The starting design was an antibody Fv set against the helical surface of an acyl carrier protein from Streptosporangiales, with both chains in contact.

Target: MAEPRLTYEELAEIVARCTGVTVEPAALEPPTVRFEELDVDSLGVLSIVAELERRHRLVLGPDAEDTTTPRELLNLVNDLAANGE

Starting design: VH: EVQLQESGPSLVKPSQTLSLTCSVTGDSITRGHWSWIRKFPGNKLEYMGYITALGDTYYHPSLKSRISITRDTSKNQYYLQLNSVTTEDTATYYCASWMGKVWGAGTTVTVSS VL: DIVLTQSPATLSVTPGDSVSLSCRASQSISENLHWYQQKSHESPRLLIKYAVSSLSGIPSRFSGSGSGTDFTLSINSVETEDFGMYFCQQTETNSRTFGGGTKLEIK

Predicted structure:
């Protein structure tokens, strides 16, 4: 199994930096927790995606911009990182 | 909204090269990753390969010696070439976004003499 | 290469029944498992990505579960529009392999 490049710890940090919302990494793990429930709107998601693209040197594209949960976004990033190598 | 449309011949003779075009509208192909997938008679799907936003390609190992996926960013199109086809390559060919959210309608290609 | 085994091959049900479709991977694929529906004469439709994440617009009666090697697509109270083929796909590797499919048909 390839090691994940993005962790919930890093994602929580990026959420805080990009949106100002402080959240515990474990709170991002449930598949039912939506960005909007964390007070992260669509502009916030775009900011998070842009930061992820910069940090991980990836092209995430519209699929990442359309994610509704942090878990979905984390899985997408790690999928692209593993397959893009 | 992103849309994909396959085009190309519906009949190809054995030993020839199958060439298909996927035309993408609604976004630039340089913003995403793009796939070719085929469905055989009998409802079996095979992932053929993809081309990344940067132009890198990845192919299913069973096709690696015969397949080429390329693109033309000025036309916003990407292409499938499958060399040395046999009747076993008869299938419906789809272009799709890498995550599988958007698919073309598919084009049926028959390989027959 | 990773083999995905879907079972059963055919599942005959009456509308209103609840069903579970199985997909098993020959090795761990973490959560890199996706579910598609394909009806006759249509392109595949992505239902669930990354084992558990439903796409926008997918009816809530569809849900996914599992990780590692054992994955399930659940349909709570099947509707007539749900009949068709269901495929799983792994994306742990660049082969991005599909399973052989389960046909959901009316009893």
């Amino acid at each position: 199994m390839a090691e994940p490049r993005l962790t919930y710890e890093e994602l929580a940090e990026i959420v805080a930096r990009c949106t100002g919302v402080t959240v515990e990494p474990a709170a991002l793990e449930p598949p039912t927790v939506r960005f909007e429930e964390l007070d992260v709107d669509s502009l916030g998601v775009l900011s998070i995606v842009a930061e992820l693209e910069r940090r991980h040197r990836l092209v995430l594209g519209p699929d990442a911009e359309d994610t509704t949960t942090p878990r979905e976004l984390l899985n997408l990033v790690n999928d692209l990182a593993a397959n893009g190598e | 909204e992103v849309q994909l449309q396959e085009s190309g011949p519906s009949l190809v003779k054995p030993s020839q090269t199958l060439s298909l075009t996927c035309s993408v509208t609604g976004d630039s192909i340089t913003r995403g990753h793009w796939s070719w997938i085929r469905k055989f008679p009998g409802n079996k799907l095979e992932y053929m390969g993809y081309i990344t936003a940067l132009g890198d390609t990845y192919y299913h190992p069973s096709l690696k010696s015969r397949i080429s996926i390329t693109r033309d960013t000025s036309k916003n199109q990407y292409y499938l070439q499958l060399n040395s086809v046999t009747t076993e390559d008869t299938a419906t060919y789809y272009c799709a976004s890498w995550m599988g959210k958007v698919w073309g309608a598919g084009t049926t290609v028959t390989v027959s003499s | 290469d990773i083999v995905l085994t879907q079972s059963p091959a055919t599942l005959s049900v009456t509308p209103g029944d609840s069903v579970s479709l199985s997909c098993r991977a020959s090795q761990s694929i973490s959560e890199n498992l996706h579910w598609y529906q394909q009806k006759s004469h249509e392109s595949p439709r992505l239902l669930i990505k990354y084992a558990v994440s439903s796409l926008s617009g997918i009816p809530s009666r569809f849900s996914g579960s599992g990780s590692g090697t054992d994955f399930t697509l659940s349909i709570n109270s099947v509707e007539t529009e749900d009949f068709g083929m269901y495929f799983c796909q792994q994306t742990e590797t660049n082969s991005r392999t599909f399973g052989g499919g389960t046909k959901l048909e009316i009893k």

Numbering is sequential along each chain. The light chain lay along the target helix running from R71 to N83, while the heavy chain reached from V59 and the acidic stretch around D63 to G84. Structures and binding changes alike came from computation, not the lab.

The first trial was light-chain S53→N in CDR-L2, where serine rested against target E72. Under this mutation, predicted affinity held about steady. Asparagine made the same contact, suggesting that either small polar residue suited the site.

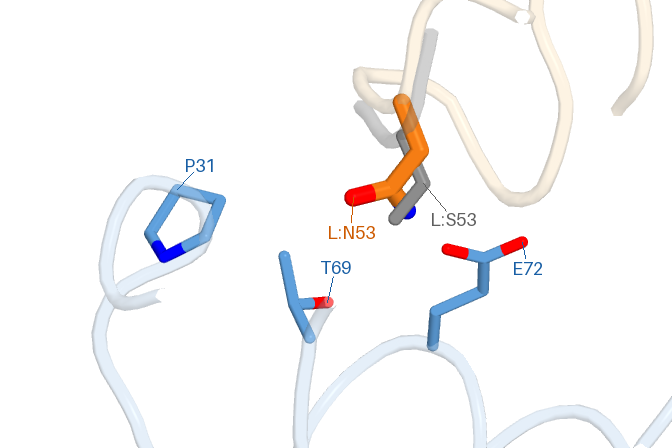
Light-chain S53→N near target P31, T69 and E72, with the old side chain gray, the new one orange and target residues blue. These views use one predicted model apiece and draw its polar contacts as dashes; only those that persist from model to model count as bonds in the text.

Next examined was heavy-chain M99→L in CDR-H3, where methionine packed against target D63 and L76. Modelled binding was essentially unaffected. Leucine, similarly hydrophobic, kept both contacts.

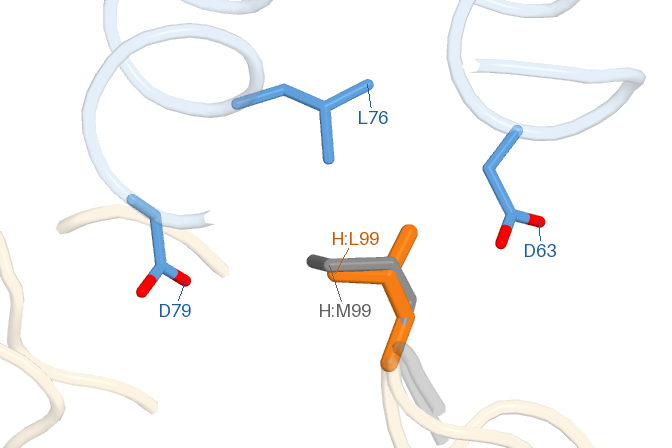
Heavy-chain M99→L with target D63, L76 and D79.

Heavy-chain W98→L replaced the neighboring tryptophan, which lay against target D79 and L80. This was likely a binder on par with the starting design. Leucine only grazed L80, so the large ring's packing seemed dispensable.

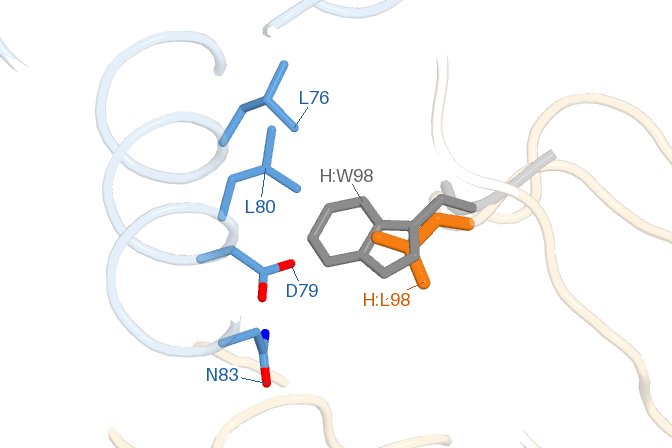
Heavy-chain W98→L with target L76, D79, L80 and N83.

Heavy-chain W98→P put proline in place of that same ring over target D79 and L80. Predicted binding suffered badly, and no reliable pose emerged. Since leucine had been tolerated, proline's constrained backbone and missing amide hydrogen probably disturbed the loop.

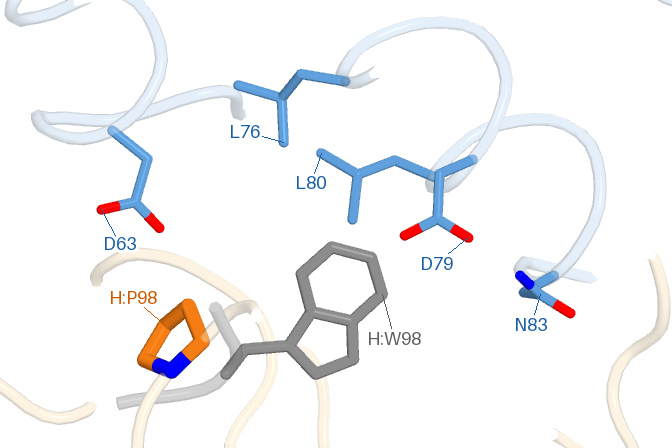
Heavy-chain W98→P with target D63, L76, D79, L80 and N83.

Heavy-chain Y58→D removed a CDR-H2 tyrosine that touched target G84 and hydrogen-bonded to its backbone. The computed result was about equivalent to the starting design. Aspartate merely brushed target N83, and light-chain N94 lost a hydrogen bond to that residue's backbone. Heavy-chain H33 and L54 gained packing against target V59, perhaps compensating.

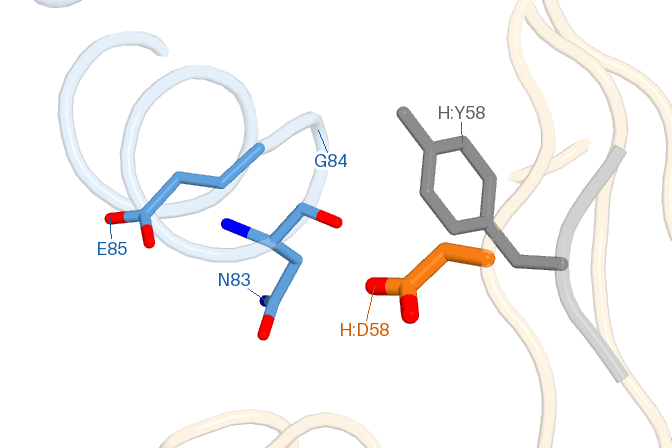
Heavy-chain Y58→D with target N83, G84 and E85.

Light-chain T91→V changed a CDR-L3 threonine that hydrogen-bonded to target D79 and, through its own backbone, to N83. Following this mutation, the target was predicted to be bound better, and it became the best design so far. Valine packed against D79 and kept the backbone bond, though light-chain N94 lost a bond to the N83 backbone. With D79 already paired with light-chain Y50 and R96, a similarly shaped nonpolar residue may have fitted better than another hydroxyl.

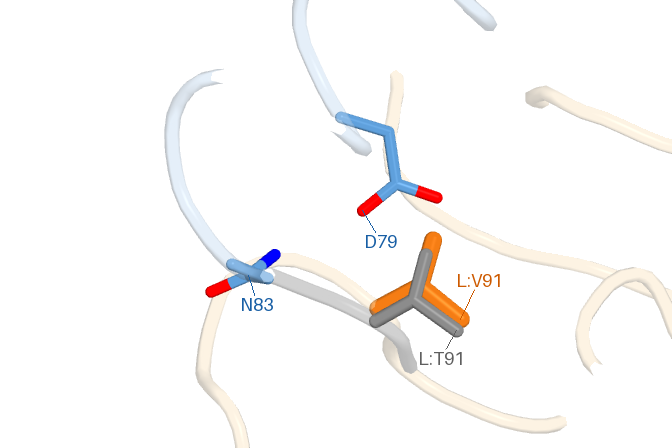
Light-chain T91→V with target D79 and N83.

With V91 carried forward, heavy-chain H33→W replaced a CDR-H1 histidine that hydrogen-bonded to the backbone of target V59 and contacted L80. Predicted affinity went down sharply. Tryptophan reached target L80, N83 and G84, and heavy-chain W98 also met N83, but the V59 bond disappeared, as did light-chain V91's backbone bond to N83. The added bulk probably cost well-placed hydrogen bonds.

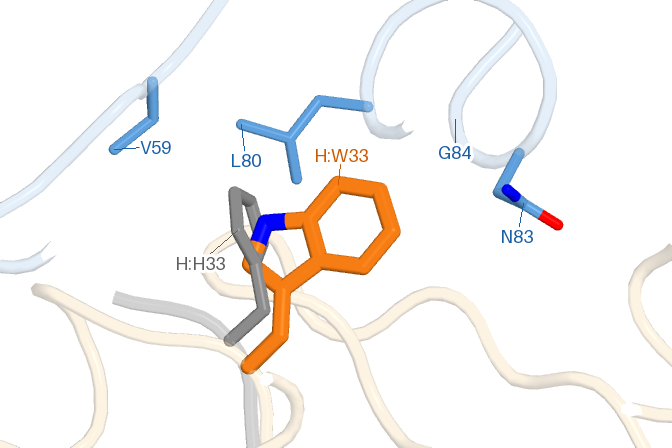
Heavy-chain H33→W with target V59, L80, N83 and G84.

The next trial examined light-chain V91→Y, replacing the valine that touched target D79 and backbone-bonded to N83. Modelled binding was greatly diminished. Tyrosine still touched D79, but both it and heavy-chain Y50 lost their bonds to N83, while heavy-chain Y58 gained one to the target G84 backbone. The ring was presumably too large for a site that accepted threonine and valine.

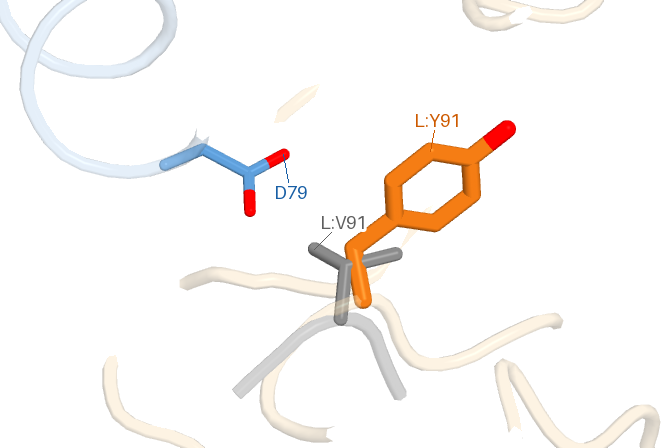
Light-chain V91→Y with target D79.

Heavy-chain M99→R put a charge where methionine met target D63 and L76. This was likely a far poorer binder than the best design so far, and it had no dependable pose. Despite the nearby acids, the site may have been too enclosed for a long, charged side chain.

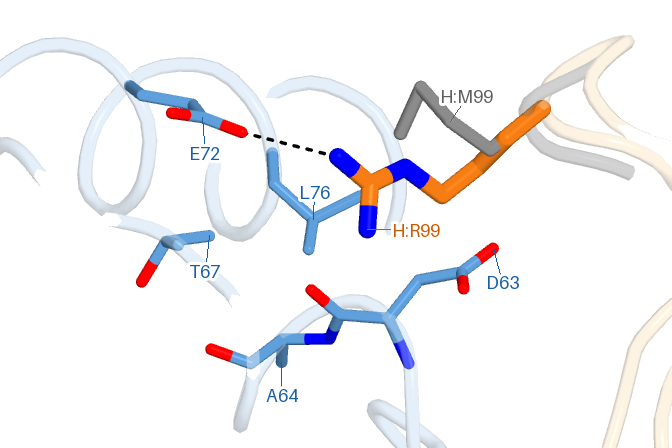
Heavy-chain M99→R with target D63, A64, T67, E72 and L76.

Light-chain R96→M replaced the CDR-L3 arginine that formed a salt bridge with target D79. Predicted binding suffered severely, and the complex could not be placed with confidence. Methionine offered length without charge, probably leaving D79 without a counterion inside the interface.

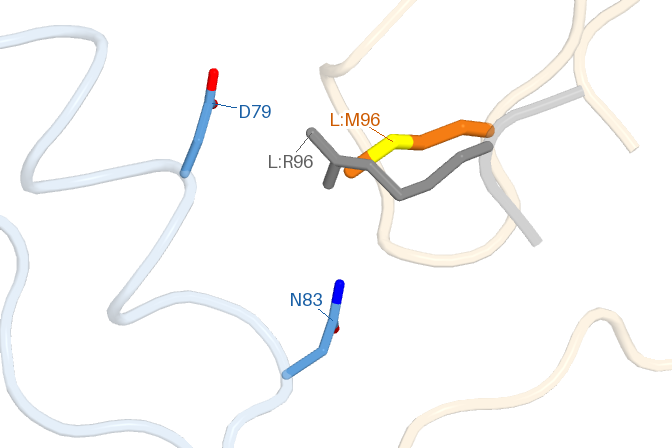
Light-chain R96→M with target D79 and N83.

Light-chain Y50→H altered the CDR-L2 tyrosine that lay across target N75, L76 and D79 and hydrogen-bonded to D79. The computed result was far worse than the best design so far, with no settled pose. The shorter histidine probably could not both cover the helix and reach D79.

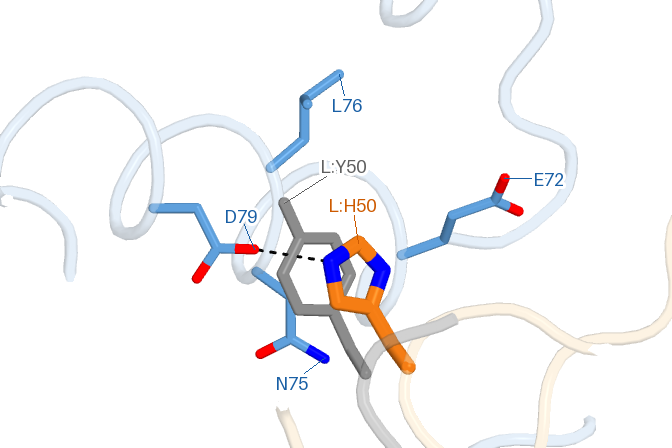
Light-chain Y50→H with target E72, N75, L76 and D79.

Heavy-chain L54→R changed a CDR-H2 leucine that had no consistent target contact. Following it, the target was expected to be bound better, making this the best design so far. Arginine hydrogen-bonded to the backbone of target R57, and heavy-chain W98 gained contact with target N83. A long hydrogen-bond donor apparently put an idle position to use, and its charge may have suited this acidic target.

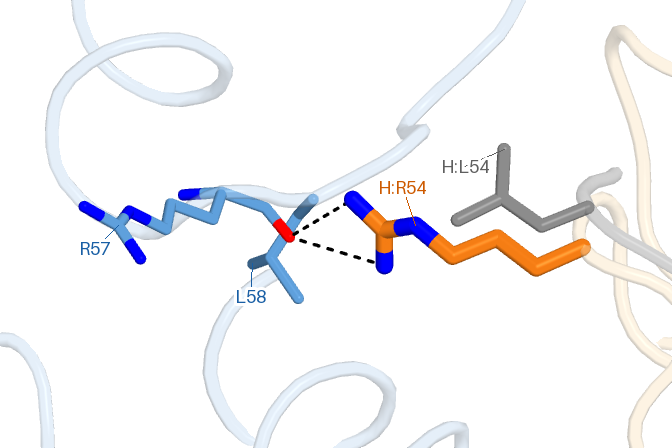
Heavy-chain L54→R with target R57 and L58.

On the design carrying light-chain V91 and heavy-chain R54, heavy-chain W98→I replaced the ring now touching target D79, L80 and N83. Predicted affinity held roughly steady. Isoleucine hardly reached L80, while light-chain V91 picked up packing against D79. As with leucine, a smaller hydrophobic residue seemed sufficient.

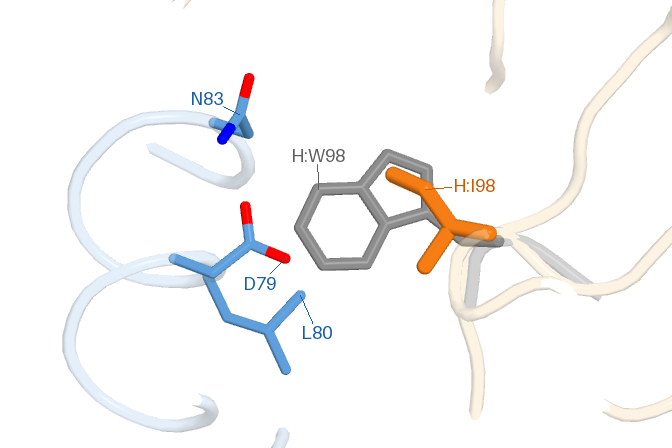
Heavy-chain W98→I with target D79, L80 and N83.

Light-chain Y50→G was examined next, removing the side chain that covered target N75, L76 and D79 and bonded to D79. Modelled binding was much diminished, and no trustworthy pose was found. Together with the histidine result, this suggested a need for tyrosine's ring, its hydroxyl, or both.

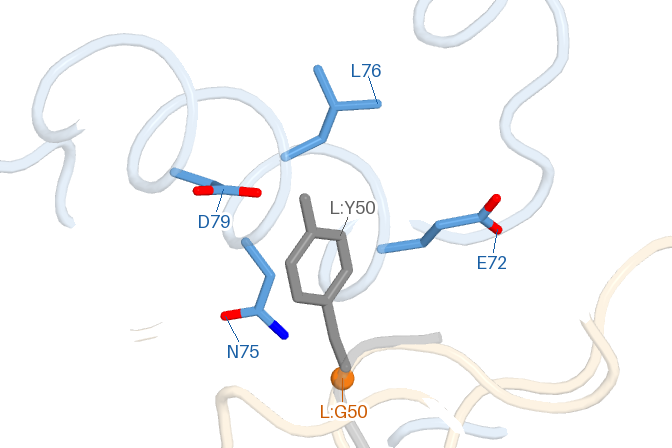
Light-chain Y50→G laid onto the earlier design's pose, with target E72, N75, L76 and D79.

Heavy-chain K101→E reversed the charge of a CDR-H3 lysine salt-bridged to target D66. This was likely a much poorer binder than the best design so far. Glutamate sat close to target D63 and D66, the pose shifted, and heavy-chain W98 lost contact with target N83. Repulsion between the acids was the probable cause.

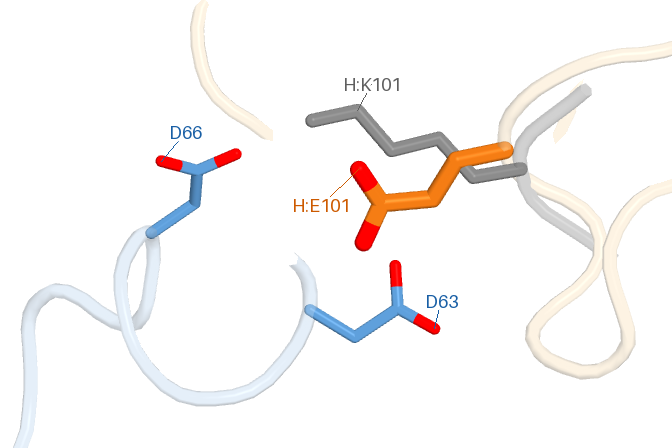
Heavy-chain K101→E with target D63 and D66.

Heavy-chain Y58→N replaced a tyrosine that by now only skimmed target N83 and E85. Predicted binding was largely unaffected. Asparagine also skimmed N83, and heavy-chain W98 lost its contact there. As with aspartate, the position appeared to contribute little.

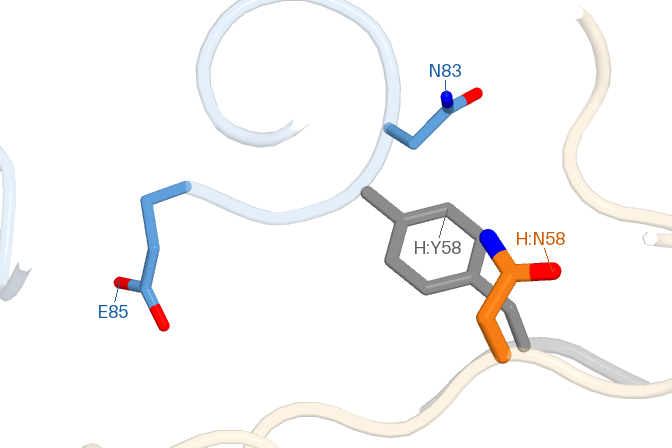
Heavy-chain Y58→N with target N83 and E85.

Heavy-chain M99→V shortened the side chain lying against target D63 and L76. The computed result was better than the best design so far, and the mutation was kept. Valine retained the D63 contact but not L76, while heavy-chain W98 gained a hydrogen bond to target D79. Since leucine had changed little, valine's compact, β-branched shape may have let the loop seat its tryptophan better.

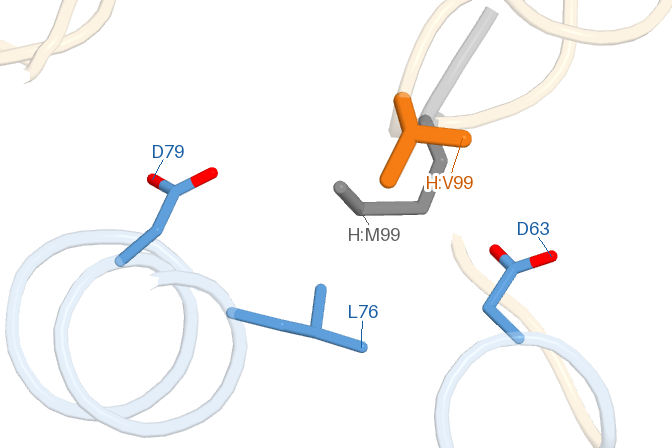
Heavy-chain M99→V with target D63, L76 and D79.

That design was the best overall, combining light-chain T91→V with heavy-chain L54→R and M99→V. It was predicted to bind far better than the start, with a confidently modelled interface.

Final design: VH: EVQLQESGPSLVKPSQTLSLTCSVTGDSITRGHWSWIRKFPGNKLEYMGYITARGDTYYHPSLKSRISITRDTSKNQYYLQLNSVTTEDTATYYCASWVGKVWGAGTTVTVSS VL: DIVLTQSPATLSVTPGDSVSLSCRASQSISENLHWYQQKSHESPRLLIKYAVSSLSGIPSRFSGSGSGTDFTLSINSVETEDFGMYFCQQVETNSRTFGGGTKLEIK

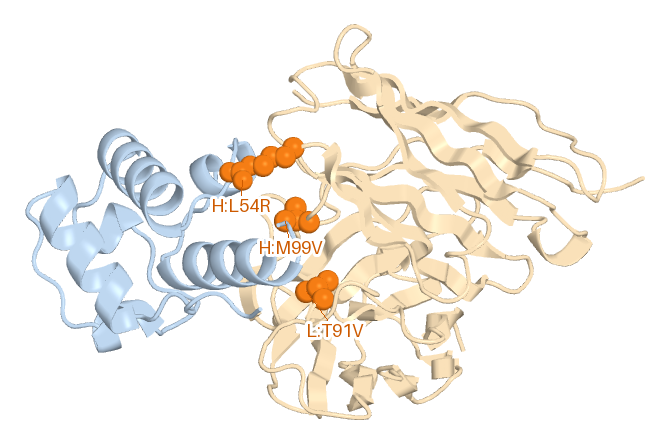
The final complex, with the target pale blue, the binder pale orange and side chains that differ from the start as orange spheres.

Against this target, the predictions favored an interface centered on its D79, met by a positive charge at light-chain 96 and a tyrosine at light-chain 50, with small, nonpolar valine alongside at light-chain 91. They preferred histidine to tryptophan at heavy-chain 33, where it bonded to the target V59 backbone, and a compact hydrophobic residue at heavy-chain 99. Arginine was favored at heavy-chain 54, and in the final model it paired with target E85. Light-chain E31 and K49 matched the charges of target R71 and E72, though neither was tested.

Heavy-chain 58 and light-chain 53 accepted the polar replacements tried, and heavy-chain 98 tolerated leucine or isoleucine. The predictions argued against stripping the charge from light-chain 96, shrinking light-chain Y50, or forcing larger rings into light-chain 91 and heavy-chain 33. In CDR-H3 they disfavored proline at 98, arginine at 99, and an acid at 101 facing the target's D63 and D66, even though K101's salt bridge was absent from the final model.